Mutating a minibinder against a bacterial DUF190 protein

The starting design was a 94-residue minibinder that lay against a bacterial DUF190 domain-containing protein, pairing its third strand with a target strand and resting its first helix on the neighboring surface. All structures and binding outcomes here were computed, and none came from an assay.

Target sequence: MKLAGEGKLLRIFLGESDKVDHRPLYEVLVESAKKNGLAGATVLRGIEGFGANSRVIHTAKILRLSEDLPIVVEIVDAEDKIKEFLPSVDDLFEKSGSGGMVTIERADIVRYSPGKKQKG

Starting binder sequence: GERVIIKGKMLKLEIKGEDYEMEGYFKKPNNEYTKEEIKEFLRFMLEMAQANMPGKKKKVTLDNPEVKEIFDEVKDEFNDEYEVEVKDEDEEEQ

Folding the sequences together gives this model.
């Protein structure tokens, strides 16, 4: 097990139909994360949800920024990597002309190592 | 189109507790926000904070005084205690 480390969970909330230069915004976000050296990115498609108070269905649909199904891009990395990436996220939202929400919360990374492939 | 209350920048909120912290940013096209949209953003953030720190006192930092008034309305929907601070990151008035 690698040394436990404090990191951050970045969540980027957007609409499925958001575009940058005719490409899905979620796709461009993932590519940008890879180019910026982030450890990885996962795209999740939300169907519907609610919070503890049961007043709000989460995602971009609730925020009226997109009429599409919500998409969440999740990235876990060191804080400095996450903070360095935020300007790129903002730039992509600007280029898309769309809106969304971004959250960052603490994550305790129990194991974090680059992929290690077993080769014959 | 709802009535615009805040414009010109992304809304930022930070929530901290003993063992948890979260930052949130809300951006709309044209950076124009209605009161109801801001409430929805704040509710989302507070719901996540409550889920992660149930019953714990939380320190909330806002980057806009106008959002503070809206936050005060929304926080009454929650049973947690909040210590609220506004950091005037936009020192430009106009």
């Amino acid at each position: 097990m690698k040394l436990a480390g404090e990191g951050k969970l970045l969540r980027i909330f957007l609409g499925e139909s958001d575009k940058v230069d005719h490409r899905p915004l979620y796709e461009v976000l993932v590519e940008s994360a890879k180019k910026n050296g982030l450890a990885g990115a996962t795209v999740l498609r939300g169907i519907e949800g609610f919070g503890a108070n049961s007043r709000v269905i989460h995602t971009a649909k609730i925020l009226r920024l997109s009429e599409d199904l919500p998409i969440v891009v999740e990235i876990v990395d060191a804080e400095d990597k996450i903070k360095e990436f935020l300007p790129s996220v903002d730039d992509l939202f600007e280029k898309s002309g769309s809106g969304g929400m971004v959250t960052i919360e603490r994550a305790d990374i129990v194991r974090y190592s680059p992929g290690k492939k077993q080769k014959g | 189109g709802e009535r615009v209350i805040i414009k010109g920048k992304m809304l930022k909120l930070e929530i901290k507790g003993e063992d948890y912290e979260m930052e949130g940013y809300f951006k709309k096209p044209n950076n124009e926000y209605t009161k109801e949209e801001i409430k929805e953003f704040l509710r989302f953030m507070l719901e996540m904070a409550q889920a992660n720190m149930p019953g714990k006192k939380k320190k909330v930092t806002l980057d806009n005084p106008e959002v503070k008034e809206i936050f005060d309305e929304v926080k009454d929907e929650f049973n947690d205690e909040y210590e609220v601070e506004v950091k005037d990151e936009d020192e430009e008035e106009q």

Binder residues Glu21, Glu23, Tyr25 and Lys27 made backbone hydrogen bonds with target residues Arg106, Ile104, Val102 and Gly100, respectively. From the binder's helix, Phe41 and Phe44 packed against target Met101, with Phe44 also reaching target Phe13 and His58. Each new design was made from the current lead, initially this binder, and compared with it.

With Y25F, predicted association was on par with the current lead, so the mutation was not kept. Tyr25, in the pairing strand, had rested against target Leu86 and Val102. Phenylalanine kept the backbone bond and lay against Val102 and Ile104, suggesting that the hydroxyl was dispensable.

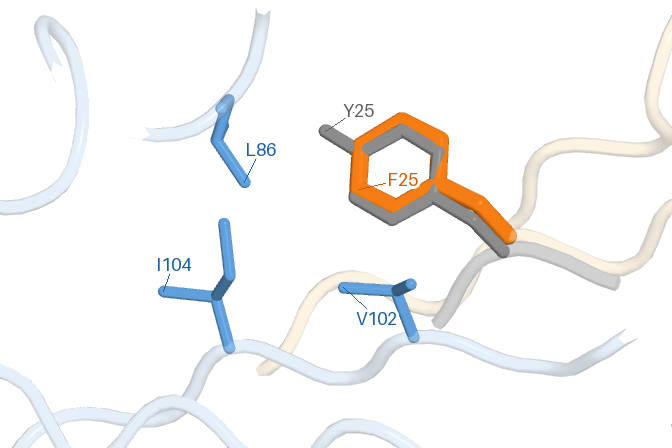
Y25F is shown with the old side chain in gray, the new one in orange, and target Leu86, Val102 and Ile104 in blue. Each close-up shows one of several predicted models, with close polar atoms joined by dashes; the discussion ignores those that don't recur across predictions.

P29Y seemed to hurt predicted binding and was dropped. In the loop after the pairing strand, Pro29 had nestled against target Ser98 and Gly99, whereas tyrosine met Gly97. The large ring may have fitted this glycine-rich target loop less well.

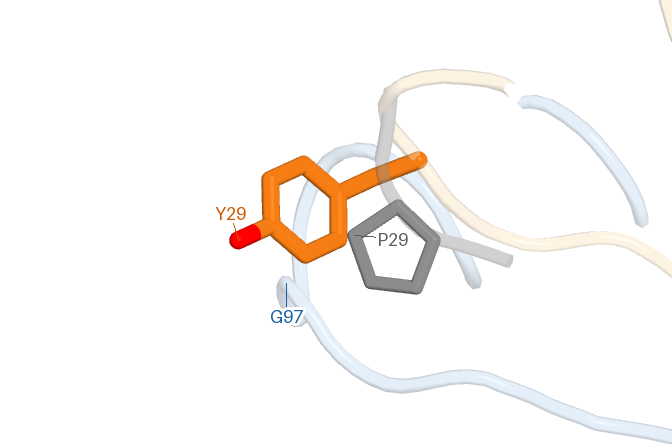
P29Y is shown beside target Gly97, with the old binder laid onto the new pose.

Taken as a set, Y25V+K28E+F41L appeared to disfavor modelled binding. Val25 lost the ring's packing and made its backbone bond to target Gly100 instead of Val102. Glu28 in the loop leaned on target Leu65, and helix residue 41 left target Met101 for Ile62 and Leu65. The pose shifted, with binder Glu21 trading its salt bridge to target Lys8 for one to Lys83. The strand pairing seemed to have slipped, though no single mutation could be blamed.

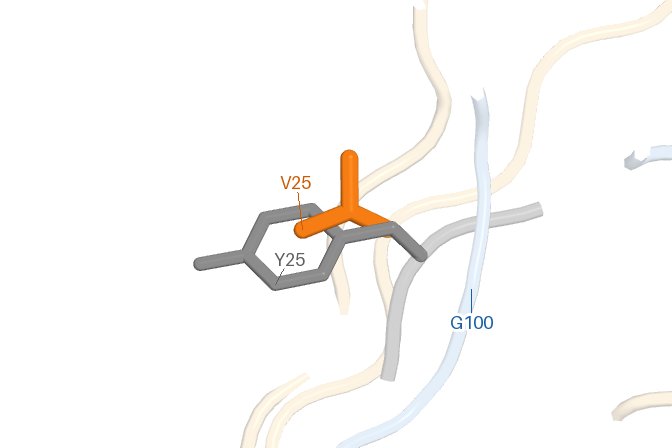
Y25V is shown beside target Gly100, with the old binder laid onto the new pose.

D19E+F41I+F44N+E47N, within the binding region, was predicted to disfavor binding strongly. Loop residue Asp19 had made a backbone hydrogen bond to target Arg106, Glu47 had touched target Gly51, and the phenylalanines had covered target Met101. The variant could not be placed reliably, so its contacts were unknown. Stripping aromatic rings from a hydrophobic patch was one plausible cause.

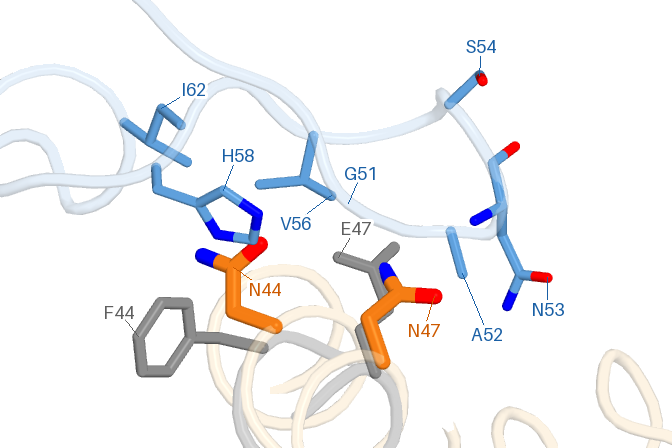
F44N and E47N are laid onto the earlier pose, near target Gly51 to Ser54, Val56, His58 and Ile62.

For the binder carrying M10R+M22H+Y25R+F26L, computed association matched the current lead, which stayed. His22 packed against target Thr103 and Glu105 and hydrogen-bonded to the latter, while binder Tyr20 lost its hold on Glu105. Arg10, in the second strand, gave up methionine's contact with target Asp90. Arg25 kept only its backbone bond, and Leu26 no longer reached target Leu65. Gains and losses may have cancelled.

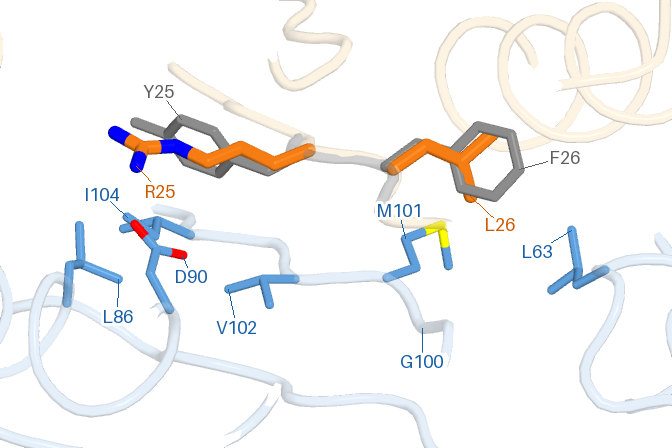
Y25R and F26L are shown among target Leu63, Leu86, Asp90, Gly100 to Val102, and Ile104.

Y20E seemed not to matter for predicted binding and was left out. Tyr20, early in the pairing strand, had packed against and hydrogen-bonded to target Glu105, while glutamate only grazed Arg106. The tyrosine's contacts apparently contributed little in this setting.

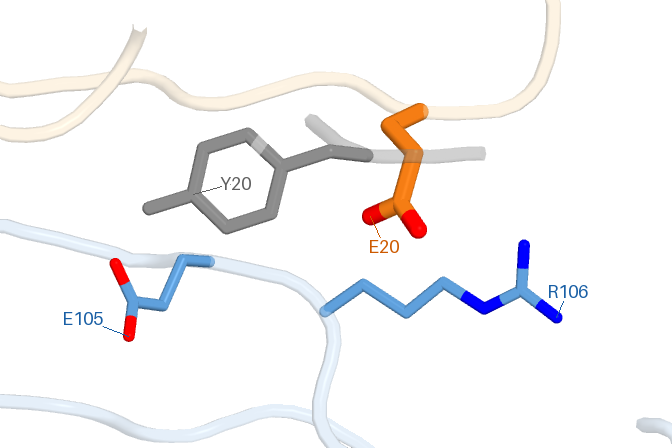
Y20E is shown beside target Glu105 and Arg106.

Taken on its own, E40V appeared binding-neutral in the prediction and was not adopted. Glu40 in the helix had formed a salt bridge with target Arg64 and lain against Ile62. Valine lost the bridge but touched Lys61 as well as Ile62, and binder Tyr25 gained a hydrogen bond to target Asp90, perhaps making an even trade.

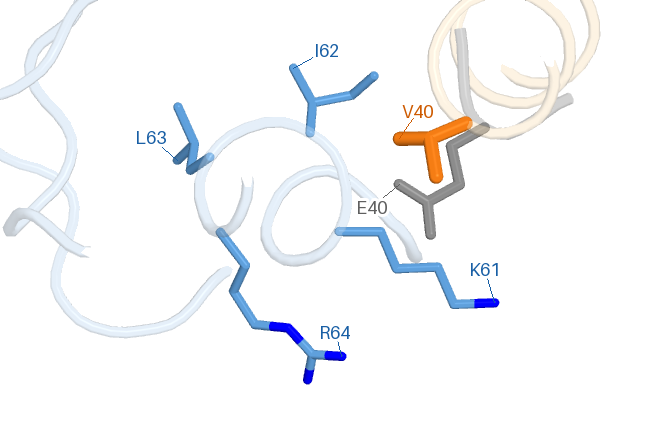
E40V is shown with target Lys61, Ile62, Leu63 and Arg64.

At the interface, Y25I+K28L+E47L disfavored computed binding. Ile25 kept the backbone bond but lost the packing against target Leu86 and Val102. Leu28 settled on target Gly99, which lysine had only brushed, while Leu47 let go of target Gly51. Binder Glu23 also lost its salt bridge to target Lys83. Since Arg25 had shed the same packing in a neutral design, that loss alone was an unconvincing explanation.

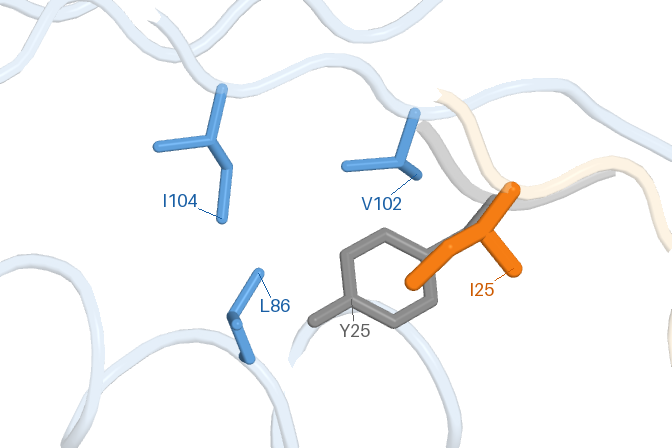
Y25I is shown with target Leu86, Val102 and Ile104.

With D19W+E21Y+K27T+E40I, predicted association was strongly disfavored relative to the current lead. Besides replacing Asp19 next to target Arg106, the set removed the charges that had paired binder Glu21, Lys27 and Glu40 with target Lys8, Glu94 and Arg64. No trustworthy pose emerged, leaving open whether lost charge or added bulk mattered more.

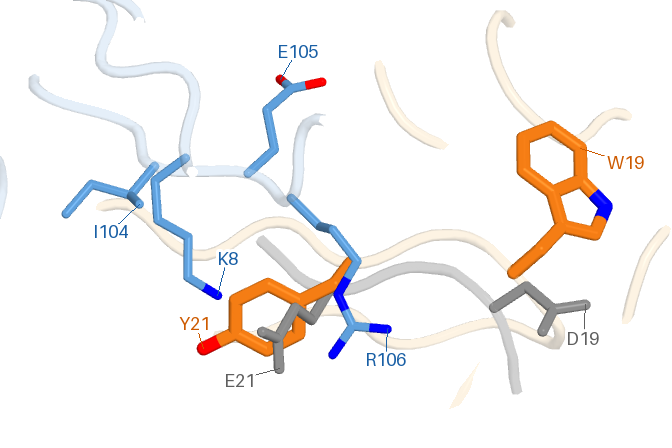
E21Y and D19W are shown near target Lys8, Ile104, Glu105 and Arg106.

G24M+K28W+E77D seemed to hurt modelled binding. The original residues had made only glancing contacts: Gly24 with target Val102 and Thr103, Lys28 with Leu65 and Gly99, and Glu77, in the second helix, with Asn53. A new side chain at position 24 might have crowded the paired strands, but the variant's placement was too uncertain to tell.

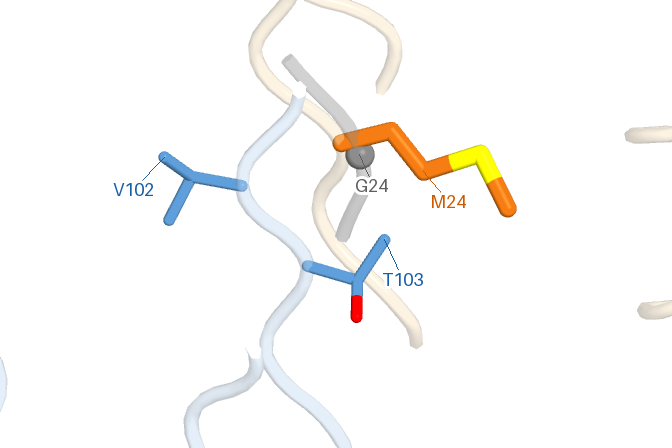
G24M is shown beside target Val102 and Thr103.

On its own, K27Y appeared to favor predicted binding, and this design became the current lead. Lys27, at the end of the pairing strand, had touched target Phe93 and formed a salt bridge with Glu94. Tyrosine kept the backbone bond to Gly100, packed against Asp90, Gly100 and Val102, and hydrogen-bonded to Asp90. A ring with a polar tip probably suited this partly hydrophobic spot between the target's helix and strand better than a flexible, charged chain.

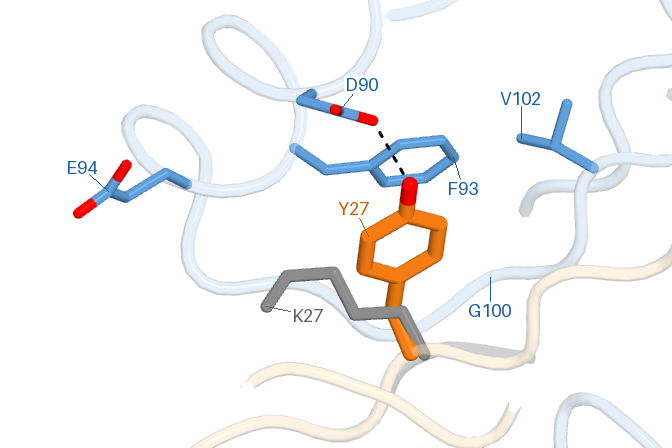
K27Y is shown among target Asp90, Phe93, Glu94, Gly100 and Val102.

K28S, at the rim of the binding region, had a neutral influence on computed binding and was not retained. Lysine had skimmed target Gly99, and serine likewise skimmed Ser98 and Gly99, while binder Pro29 gained packing against Gly99. Neither side chain at position 28 seemed to bear much load.

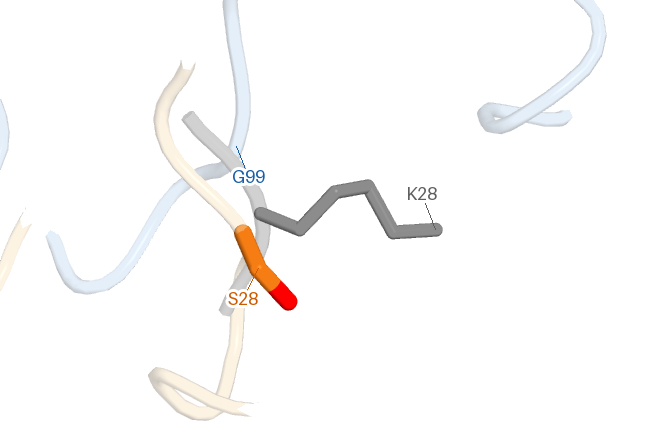
K28S is shown beside target Gly99.

For the binder carrying P29T+E37F+E47L, predicted association fell far below that of the current lead. Pro29 had rested on target Ser98, while in the helix Glu47 had only brushed target His58 and Glu37 had no lasting partner. No reliable pose was found, and these modest contacts did not explain so large a drop.

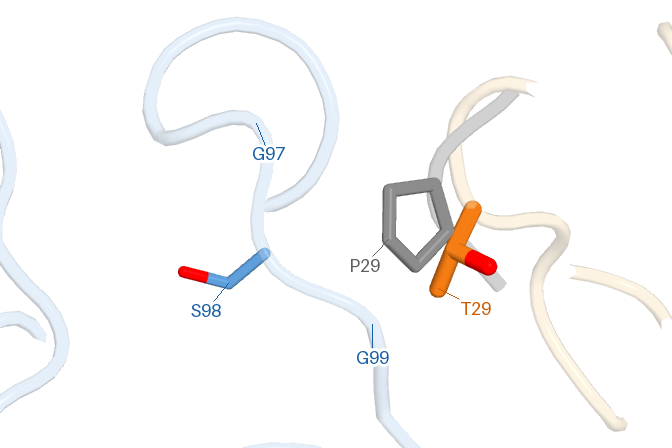
P29T is shown near target Gly97, Ser98 and Gly99.

Y25F+Y27K+V67L+D72E seemed to hurt predicted binding severely. Phe25 reproduced the tyrosine's contacts, and positions 67 and 72 in the second helix had no stable target contact before or after. Lys27 regained the salt bridge to target Glu94 but lost the ring's packing and its hydrogen bond to Asp90. That reversal was the likeliest cause, given the earlier single mutation, though the others may have deepened the loss.

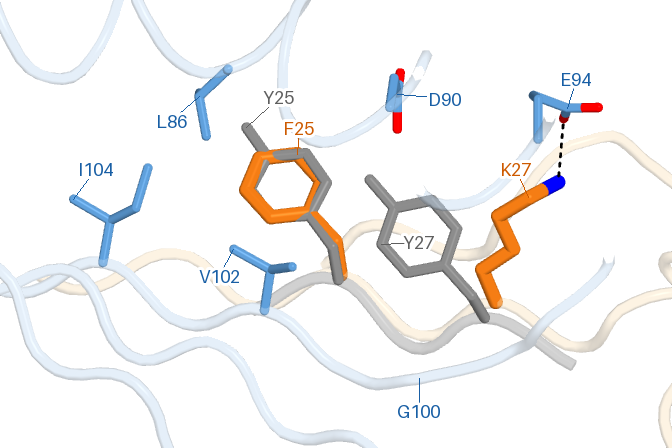
Y27K and Y25F are shown with target Leu86, Asp90, Glu94, Gly100, Val102 and Ile104.

Taken together, K28N+P29K+N30K+N52R appeared to favor modelled binding, and all four joined Tyr27 in the current lead. Asn52 in the first helix had lacked a stable contact, but arginine reached target Glu105 to form a salt bridge, despite lying near the like-charged target Arg11. The new loop residues only grazed target Gly97 and Gly99, giving up proline's packing on Ser98. Elsewhere, binder Lys9 gained a salt bridge to target Glu94, Phe26 met target Leu63, and Phe44 exchanged target Ile62 for Val56. The new charge pairs were a plausible source of the gain, but no mutation was tested separately.

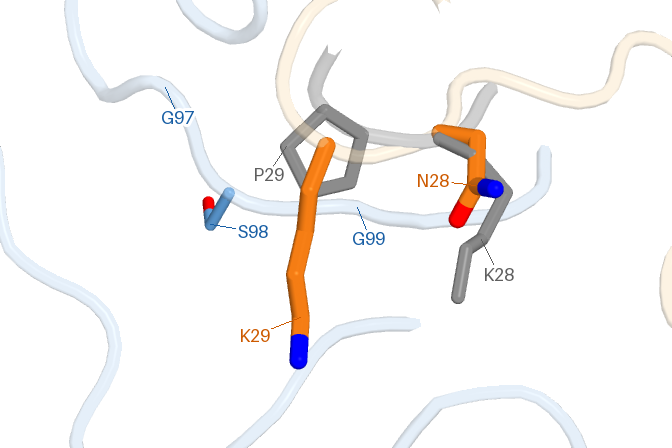
P29K and K28N are shown beside target Gly97, Ser98 and Gly99.

M22I, within the pairing strand, had a neutral influence on predicted binding, and the current lead stood. Isoleucine lay against target Glu105 as methionine had. Binder Tyr20 gained a hydrogen bond to the backbone of target Arg106 and binder Met48 reached Glu105, but packing against target Leu63, Val56 and Arg55 was lost, possibly offsetting the gains.

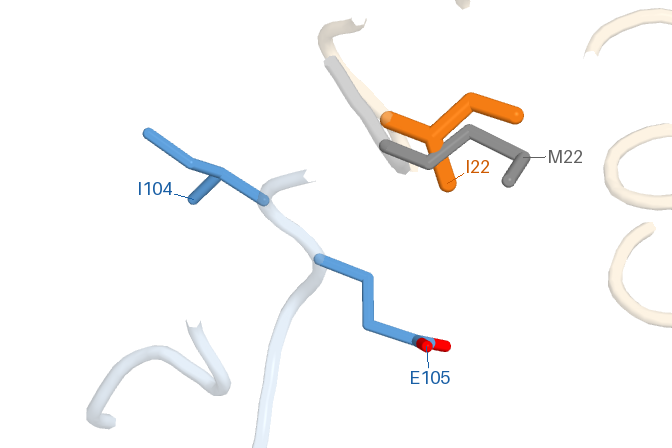
M22I is shown beside target Ile104 and Glu105.

With M10K+M22I+N28S, predicted association was favored over the current lead, and the set was kept. Met10 had no stable contact by this stage, whereas Lys10 packed against target Asp90 and formed a salt bridge with it. Ile22 stayed on target Glu105, the Tyr20 and Met48 gains recurred, and binder Tyr25 again reached target Leu86, while packing on target Leu63 and Arg55 was lost. Ser28, like asparagine, scarcely met the target. Because M22I and a serine at position 28 had each been neutral earlier, Lys10 was the likeliest contributor, although it was never isolated.

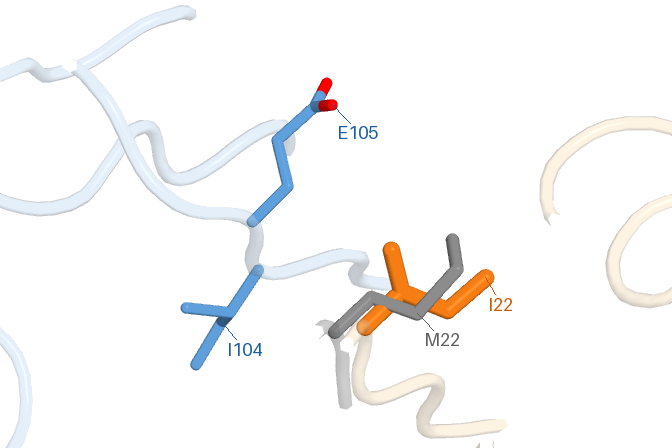
M22I is shown in this combination with target Ile104 and Glu105.

That design was the best overall, carrying M10K+M22I+K27Y+K28S+P29K+N30K+N52R. It was predicted to bind far better than the start, with a confidently modelled interface.

Final binder sequence: GERVIIKGKKLKLEIKGEDYEIEGYFYSKKNEYTKEEIKEFLRFMLEMAQARMPGKKKKVTLDNPEVKEIFDEVKDEFNDEYEVEVKDEDEEEQ

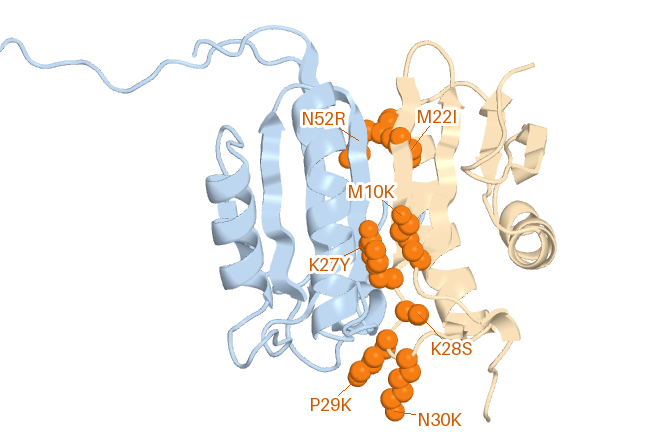
The final complex is shown with the target in pale blue, the binder in pale orange, and side chains that differ from the start as orange spheres.

The predictions favored a binder strand paired with target Gly100, Val102 and Ile104 through the backbones of positions 27, 25 and 23. The clearest side-chain preference was tyrosine over lysine at 27, packing between target Phe93 and Val102 and hydrogen-bonding to Asp90. Position 25 accepted tyrosine or phenylalanine, and position 22 methionine or isoleucine. Every lead kept Phe41 and Phe44 over target Met101. Complementary charges surrounded this core in the best design, with binder Lys10 at target Asp90, Arg52 at Glu105 and Glu21 at Lys8, though none was tested alone and arginine at 10 made no such bridge.

Binder positions 20, 28 and 40 tolerated the single mutations tried. The predictions argued against tyrosine at 29 and, more tentatively because the evidence came from combinations, against valine or isoleucine at 25, nonaromatic residues at 41 and 44, leucine at 47, and added bulk at 19, 21, 24 or 28.